The target is the viral A-type inclusion protein from Sphingobacteriaceae.

Target sequence: MKKIFYLLSASTILLGSCQQQATKEAVKHQQLAEEAIMVHDEIMPQIAHFDKTTVKIDSILENLGQVLIKDPKADTATIRIDLITLKSNLEAATENMMTWMKEYNPDSTAVTYQEAEIQKIKAMKKQFEDVSLESNKKLGKL

Starting nanobody, numbered sequentially: QVQLVESGGGLVQPGRSLRLSCAASGYDISYAPMAWYRQAPGKQRELVASIATERFIEYADSVKGRFTISRDNGKNTVYLQMNSLKPEDTAVYYCNVIIRNYWGQGTQVTVSS

Folding the sequences together gives this model.
Amino acid sequence: MKKIFYLLSASTILLGSCQQQATKEAVKHQQLAEEAIMVHDEIMPQIAHFDKTTVKIDSILENLGQVLIKDPKADTATIRIDLITLKSNLEAATENMMTWMKEYNPDSTAVTYQEAEIQKIKAMKKQFEDVSLESNKKLGKL
Amino acid sequence: QVQLVESGGGLVQPGRSLRLSCAASGYDISYAPMAWYRQAPGKQRELVASIATERFIEYADSVKGRFTISRDNGKNTVYLQMNSLKPEDTAVYYCNVIIRNYWGQGTQVTVSS
């Protein structure tokens, strides 16, 4: 009776610990998904801004002669290359975010999946920051 | 706690219009990807329209040119303007926050003579 009772008590404790660990893992994937979505929400306002910047770039590229009137020493060949490159970078950043939104599964219970997606969205945040800095540098002189 | 409340459904004749509203609470939808889905009796739920930004809007082929998705961030509300309604548009319409997979309870639209 004593030995059987101790075995039942040990099994009960082990089962309680497994249920706590499973609950911890379930909460963890939700926390990671919330983190990924919060990073996404920080980036999303910049897409509208990038779209306006693309329109501004197109206007400048159509009227490079106006740059020369304002500054006859301007290197319009370099300005053209820089603005075409900047436009491509703005569009690539926006397209990466649209692709991520289509593919992301916020309901995945796999912690490793959610961890990988956080790394992707953080890399996109860095990409948006880098493109914003390039935009300020290349457009701020014009 | 997030809630999505759809409204504006009803019974209308073919060729008429309805405007559906989805009021969100507990979540700021200003830059969230939002969608309208519908489910007709005995059919699978299907995407009707989605809006991520003003430039990134998608429509099902069956509603393109007739329906317009929009949002009012000041009211935290998404709209579906449904023009030239047809009997095949009869369904329960659901609002959805795509990334977070939040769903409303739906609003019935019935288009019948």

All structures and binding effects described here are computed, not measured.

## Step 1: E58W

Judged against the starting design, which is the first baseline, the E58W variant's predicted hold on the target is looser. Glu58, in the binder's CDR2, forms a salt bridge with target Lys102. Tryptophan rests against that lysine but cannot pair with its charge. Binder Tyr31 also loses target Met44, and binder Arg100 its salt bridge to target Glu34, so the cost may not be purely local. Glu58 stays.

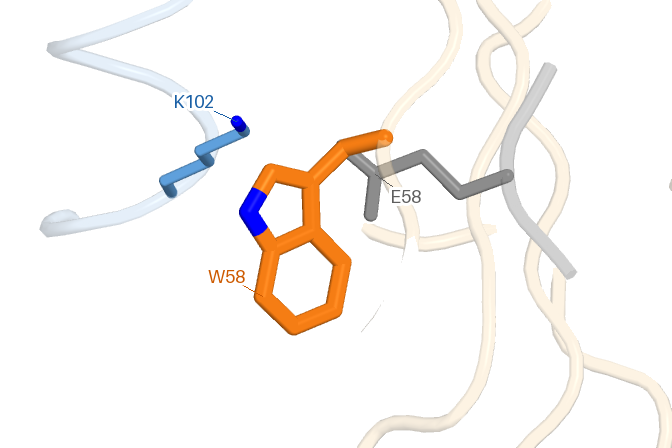
E58W beside target Lys102, with the old side chain in gray, the new one in orange and the target in blue. The close-ups each come from a single predicted structure, whose polar contacts are dashed; the description keeps to bonds found in a majority of the models.

## Step 2: N101H

Predicted binding strength for the N101H variant seems level with the baseline. Asn101, in the binder's CDR3, hydrogen-bonds to target Asp107. Histidine keeps that bond and adds packing against target Pro106 and Asp107, both in a loop. The extra contact brings no evident gain, and Asn101 is kept.

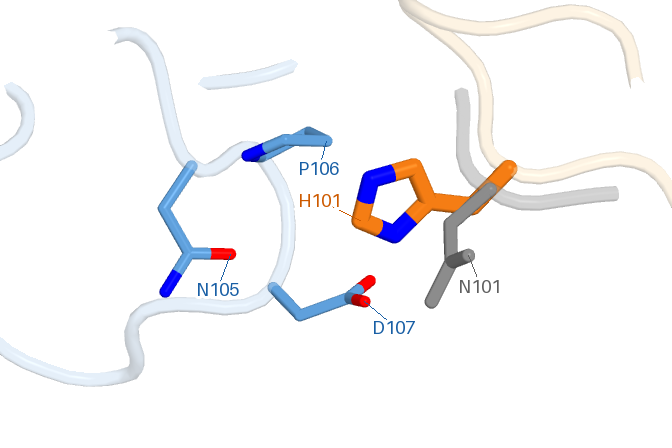
N101H with target Asn105, Pro106 and Asp107.

## Step 3: N101F

In this model, N101F appears to leave the nanobody worse at binding the target. Like histidine, phenylalanine lies against target Pro106 and Asp107, but its ring has no donor for the hydrogen bond to the aspartate. That suggests the bond matters more than the packing. The change is dropped.

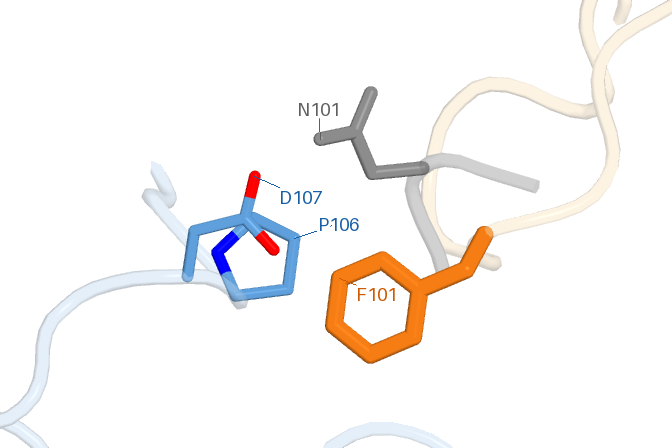
N101F beside target Pro106 and Asp107.

## Step 4: I99K

The I99K variant is predicted to bind less strongly than the baseline. Ile99, in the binder's CDR3, sits among target Ile37, His40, Trp100, Met101 and Tyr104. The variant cannot be placed reliably on the target, so its contacts are unknown, but burying a charge in this largely hydrophobic patch is plausibly costly. The baseline is unchanged.

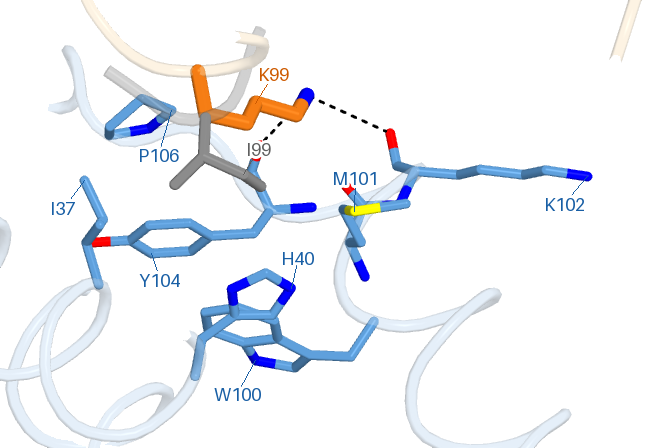
I99K with target residues including Ile37, His40, Trp100, Met101 and Tyr104.

## Step 5: R55H

Next to the baseline, the R55H variant's modelled hold is neither firmer nor looser. Arg55, in the binder's CDR2, lies against target Asp51 and forms a salt bridge with it. Histidine keeps the contact and offers a hydrogen bond, apparently an adequate substitute, although binder Tyr31 loses touch with target Met44. Arg55 stays.

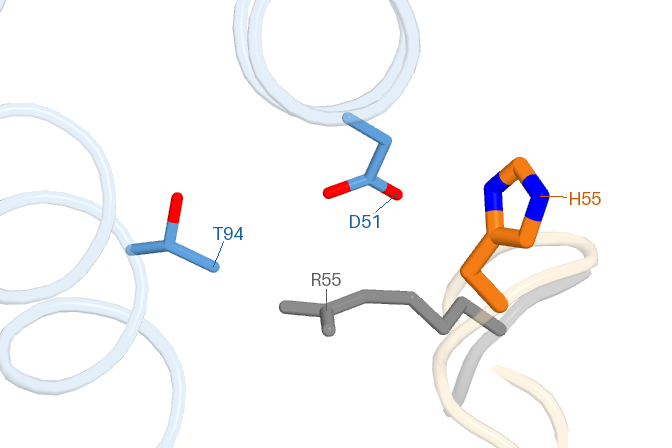
R55H near target Asp51 and Thr94.

## Step 6: I99V

Computed binding strength for the I99V variant seems higher than for the baseline. Valine, one carbon smaller, still meets target Ile37, His40, Met101 and Tyr104, but no longer Trp100. It may fit the patch more comfortably, though the contacts alone do not explain the gain. I99V enters the baseline.

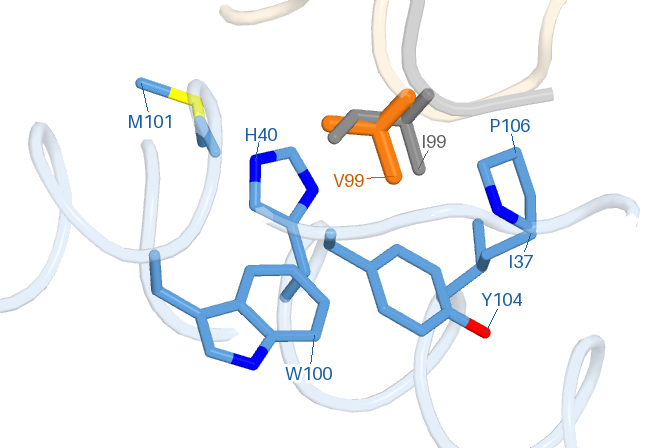
I99V among target Ile37, His40, Trp100, Met101 and Tyr104.

## Step 7: T53R

T53R appears, in the model, to make the nanobody far worse at binding. Thr53, in the binder's CDR2, sits against Ile47 on a target helix. With arginine there is no dependable bound arrangement to inspect. One possibility is that a long, charged side chain cannot be accommodated where the short threonine fits. Thr53 is retained.

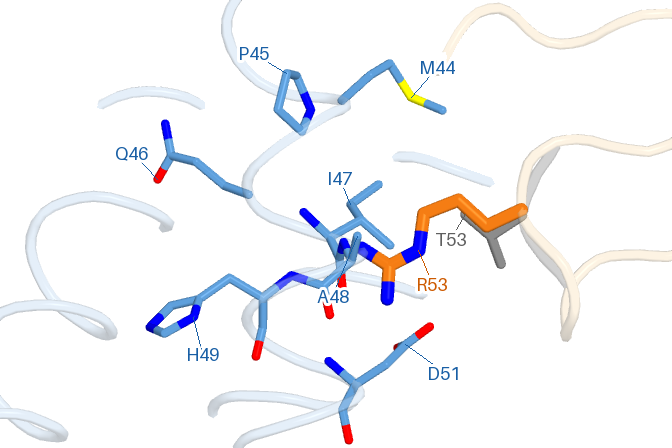
T53R laid onto the earlier design's pose, near target Met44, Ile47, Ala48 and Asp51.

## Step 8: Y31M

With Y31M, the nanobody is expected to bind less strongly than the baseline. Tyr31, in the binder's CDR1, now covers target Met44, Pro45 and Ala48, whereas methionine reaches only Ala48. A flexible chain seems a poor substitute for a broad ring on this nonpolar stretch of helix. Tyr31 stays.

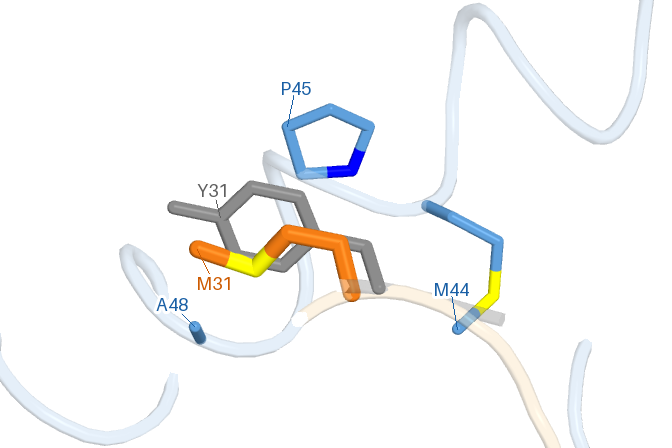
Y31M with target Met44, Pro45 and Ala48.

## Step 9: N101L

Judged against the baseline, the N101L variant's predicted hold is much looser. Leucine touches target Pro106 but gives up the hydrogen bond to target Asp107, and binder Val99 loses target Ile37. As with phenylalanine, the missing polar bond is a likely cause, perhaps compounded by the loss nearby. The change is discarded.

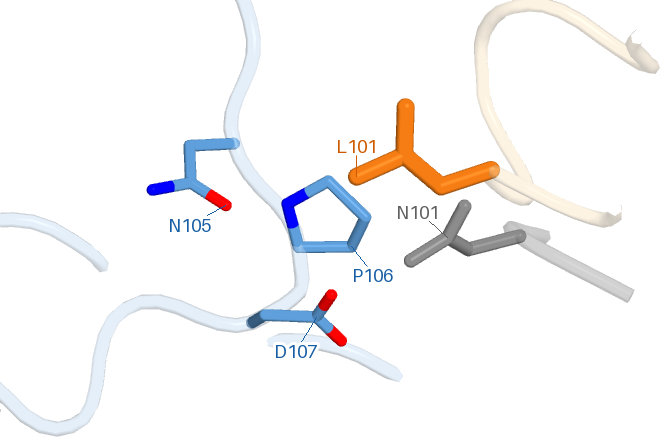
N101L beside target Asn105, Pro106 and Asp107.

## Step 10: Y31F

Modelled binding strength for the Y31F variant seems on a par with the baseline. Phenylalanine keeps target Pro45 and Ala48 while losing Met44. The ring therefore appears to do most of the work, with the hydroxyl and the Met44 contact dispensable. The baseline keeps tyrosine.

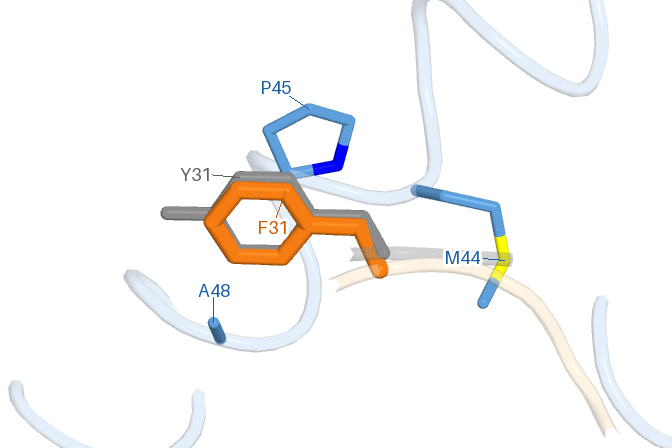
Y31F beside target Met44, Pro45 and Ala48.

## Step 11: Y31L

In this model, Y31L appears to weaken binding. Leucine only grazes target Met44 and loses tyrosine's contacts with target Pro45 and Ala48. Together with the methionine and phenylalanine variants, this suggests that hydrophobicity is not enough without an aromatic ring's reach and flat face. Tyr31 remains.

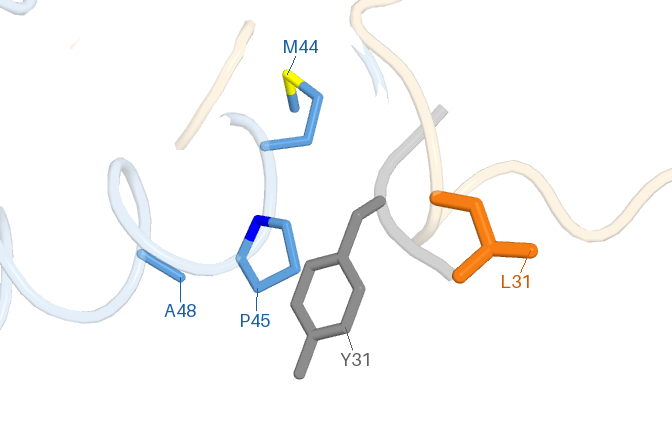
Y31L near target Met44, Pro45 and Ala48.

## Step 12: R55I

The R55I variant is computed to bind less strongly than the baseline. Isoleucine still touches target Asp51 but offers neither arginine's salt bridge nor histidine's hydrogen bond. The carboxylate seems to need a polar partner here, and Arg55 is kept.

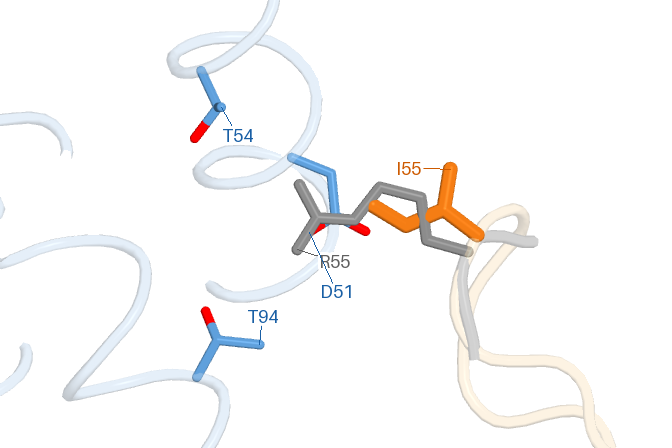
R55I with target Asp51, Thr54 and Thr94.

## Step 13: P33Y

Compared with the baseline, the P33Y variant's predicted hold is firmer. Pro33, in the binder's CDR1, contacts target His40 and Met101, while tyrosine lies against target Met98 and Met101. Aromatic rings pair well with methionine, which may outweigh losing both the His40 contact and that between binder Thr53 and target Ile47. P33Y is carried forward.

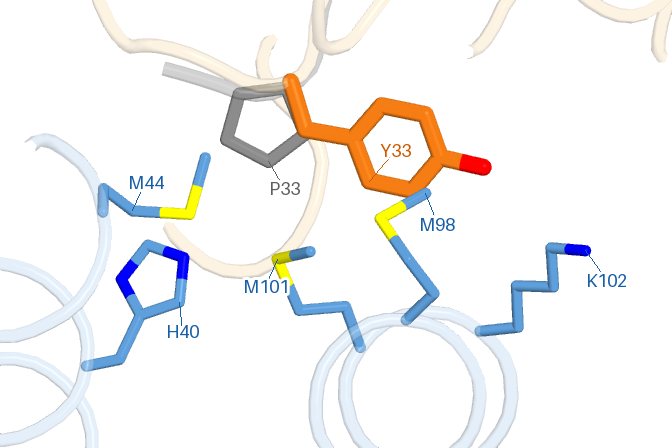
P33Y among target His40, Met44, Met98, Met101 and Lys102.

## Step 14: Y33F

Predicted binding strength for the Y33F variant seems level with the new baseline. Phenylalanine keeps target Met98 and Met101 and also touches target Lys102. This points to the ring, rather than the hydroxyl, as the useful part of binder Tyr33, which stays.

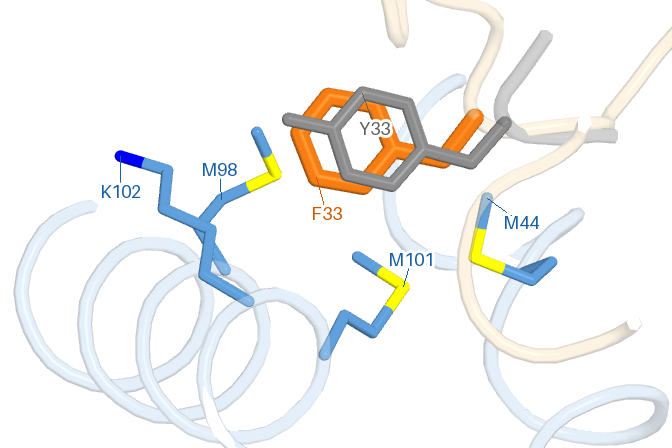
Y33F with target Met44, Met98, Met101 and Lys102.

## Step 15: T53I

In the model, T53I leaves the nanobody no better or worse at binding. In the current baseline, binder Thr53 hydrogen-bonds to target Asp51. Isoleucine exchanges that bond for packing against target Ala48 and Asp51, seemingly an even trade between two compact, branched side chains. Thr53 is kept.

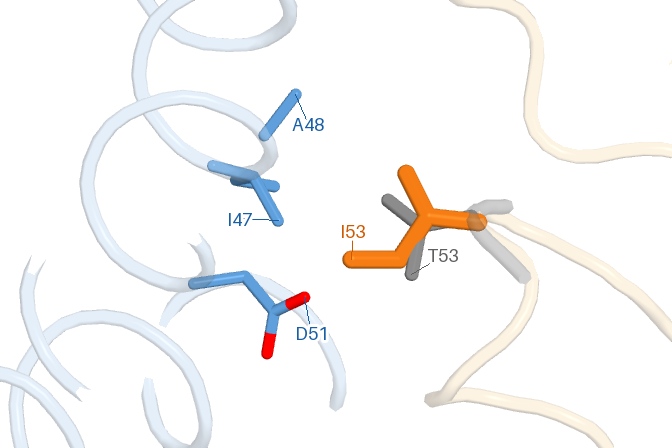
T53I near target Ile47, Ala48 and Asp51.

## Step 16: R100N

The R100N variant is expected to bind about as strongly as the baseline. Arg100, in the binder's CDR3, now leans on target Ile37 and forms a salt bridge with target Asp41. Asparagine makes only a hydrogen bond to Asp41, so a neutral polar partner appears sufficient. Arg100 remains.

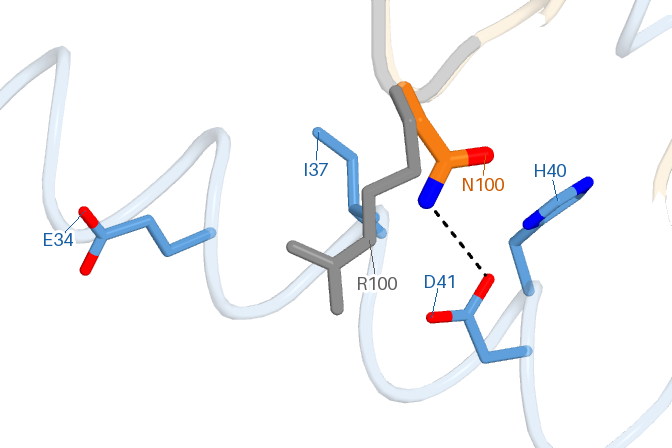
R100N with target Glu34, Ile37, His40 and Asp41.

## Step 17: F56Y

Judged against the baseline, the F56Y variant's computed hold is firmer. At this position in the binder's CDR2, both rings contact target Asp51, Thr94 and Met98. The difference lies next door, where binder Arg55 gains contact with target Thr54 and a salt bridge to target Glu91, so the benefit may be indirect. F56Y joins the baseline.

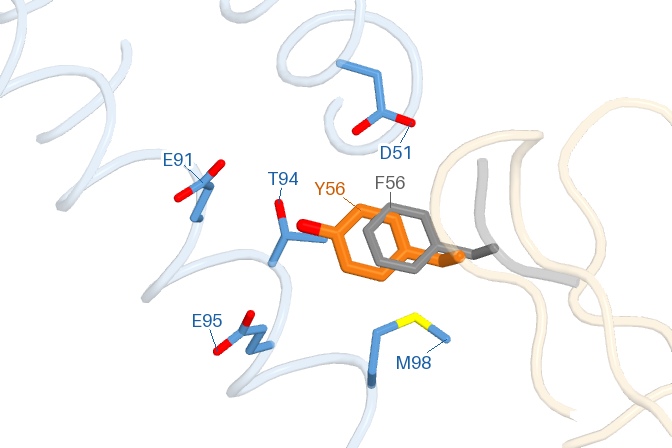
F56Y among target Asp51, Glu91, Thr94, Glu95 and Met98.

## The resulting design

The best design overall carries P33Y, F56Y and I99V. It is predicted to bind far better than the starting nanobody, and its interface is modelled with confidence.

Final sequence: QVQLVESGGGLVQPGRSLRLSCAASGYDISYAYMAWYRQAPGKQRELVASIATERYIEYADSVKGRFTISRDNGKNTVYLQMNSLKPEDTAVYYCNVIVRNYWGQGTQVTVSS

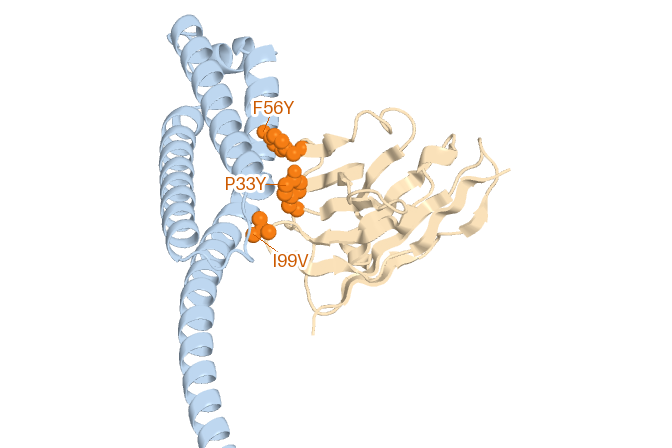
The whole final complex, with the target in pale blue, the binder in pale orange and the side chains changed by P33Y, F56Y and I99V as orange spheres.

## What this target wants from a binder

The predictions favor aromatic rings against the target's methionine-rich helical surface. Binder position 31 covers target Met44, Pro45 and Ala48, and binder position 33 covers target Met98 and Met101; tyrosine and phenylalanine serve about equally at both. At binder position 56, over target Thr94 and Met98, tyrosine is preferred to phenylalanine. Binder position 99 does best with small, hydrophobic valine, which in the final complex sits among target His40, Trp100, Met101 and Tyr104.

Around this core, the predictions favor polar partners for the target's charges. These are binder Glu58 for target Lys102, arginine or histidine at binder position 55 for target Asp51, arginine or asparagine at binder position 100 for target Asp41, and asparagine or histidine at binder position 101 for target Asp107. A hydrogen bond can stand in for the salt bridge at binder positions 55 and 100, although the comparison at 55 predates the added bridge to target Glu91.

On the binder, the predictions argue against hydrophobic replacements at positions 55, 58 and 101, non-aromatic side chains at 31, and long, positively charged ones at 53 and 99. The largest predicted losses come from arginine at 53 and leucine at 101.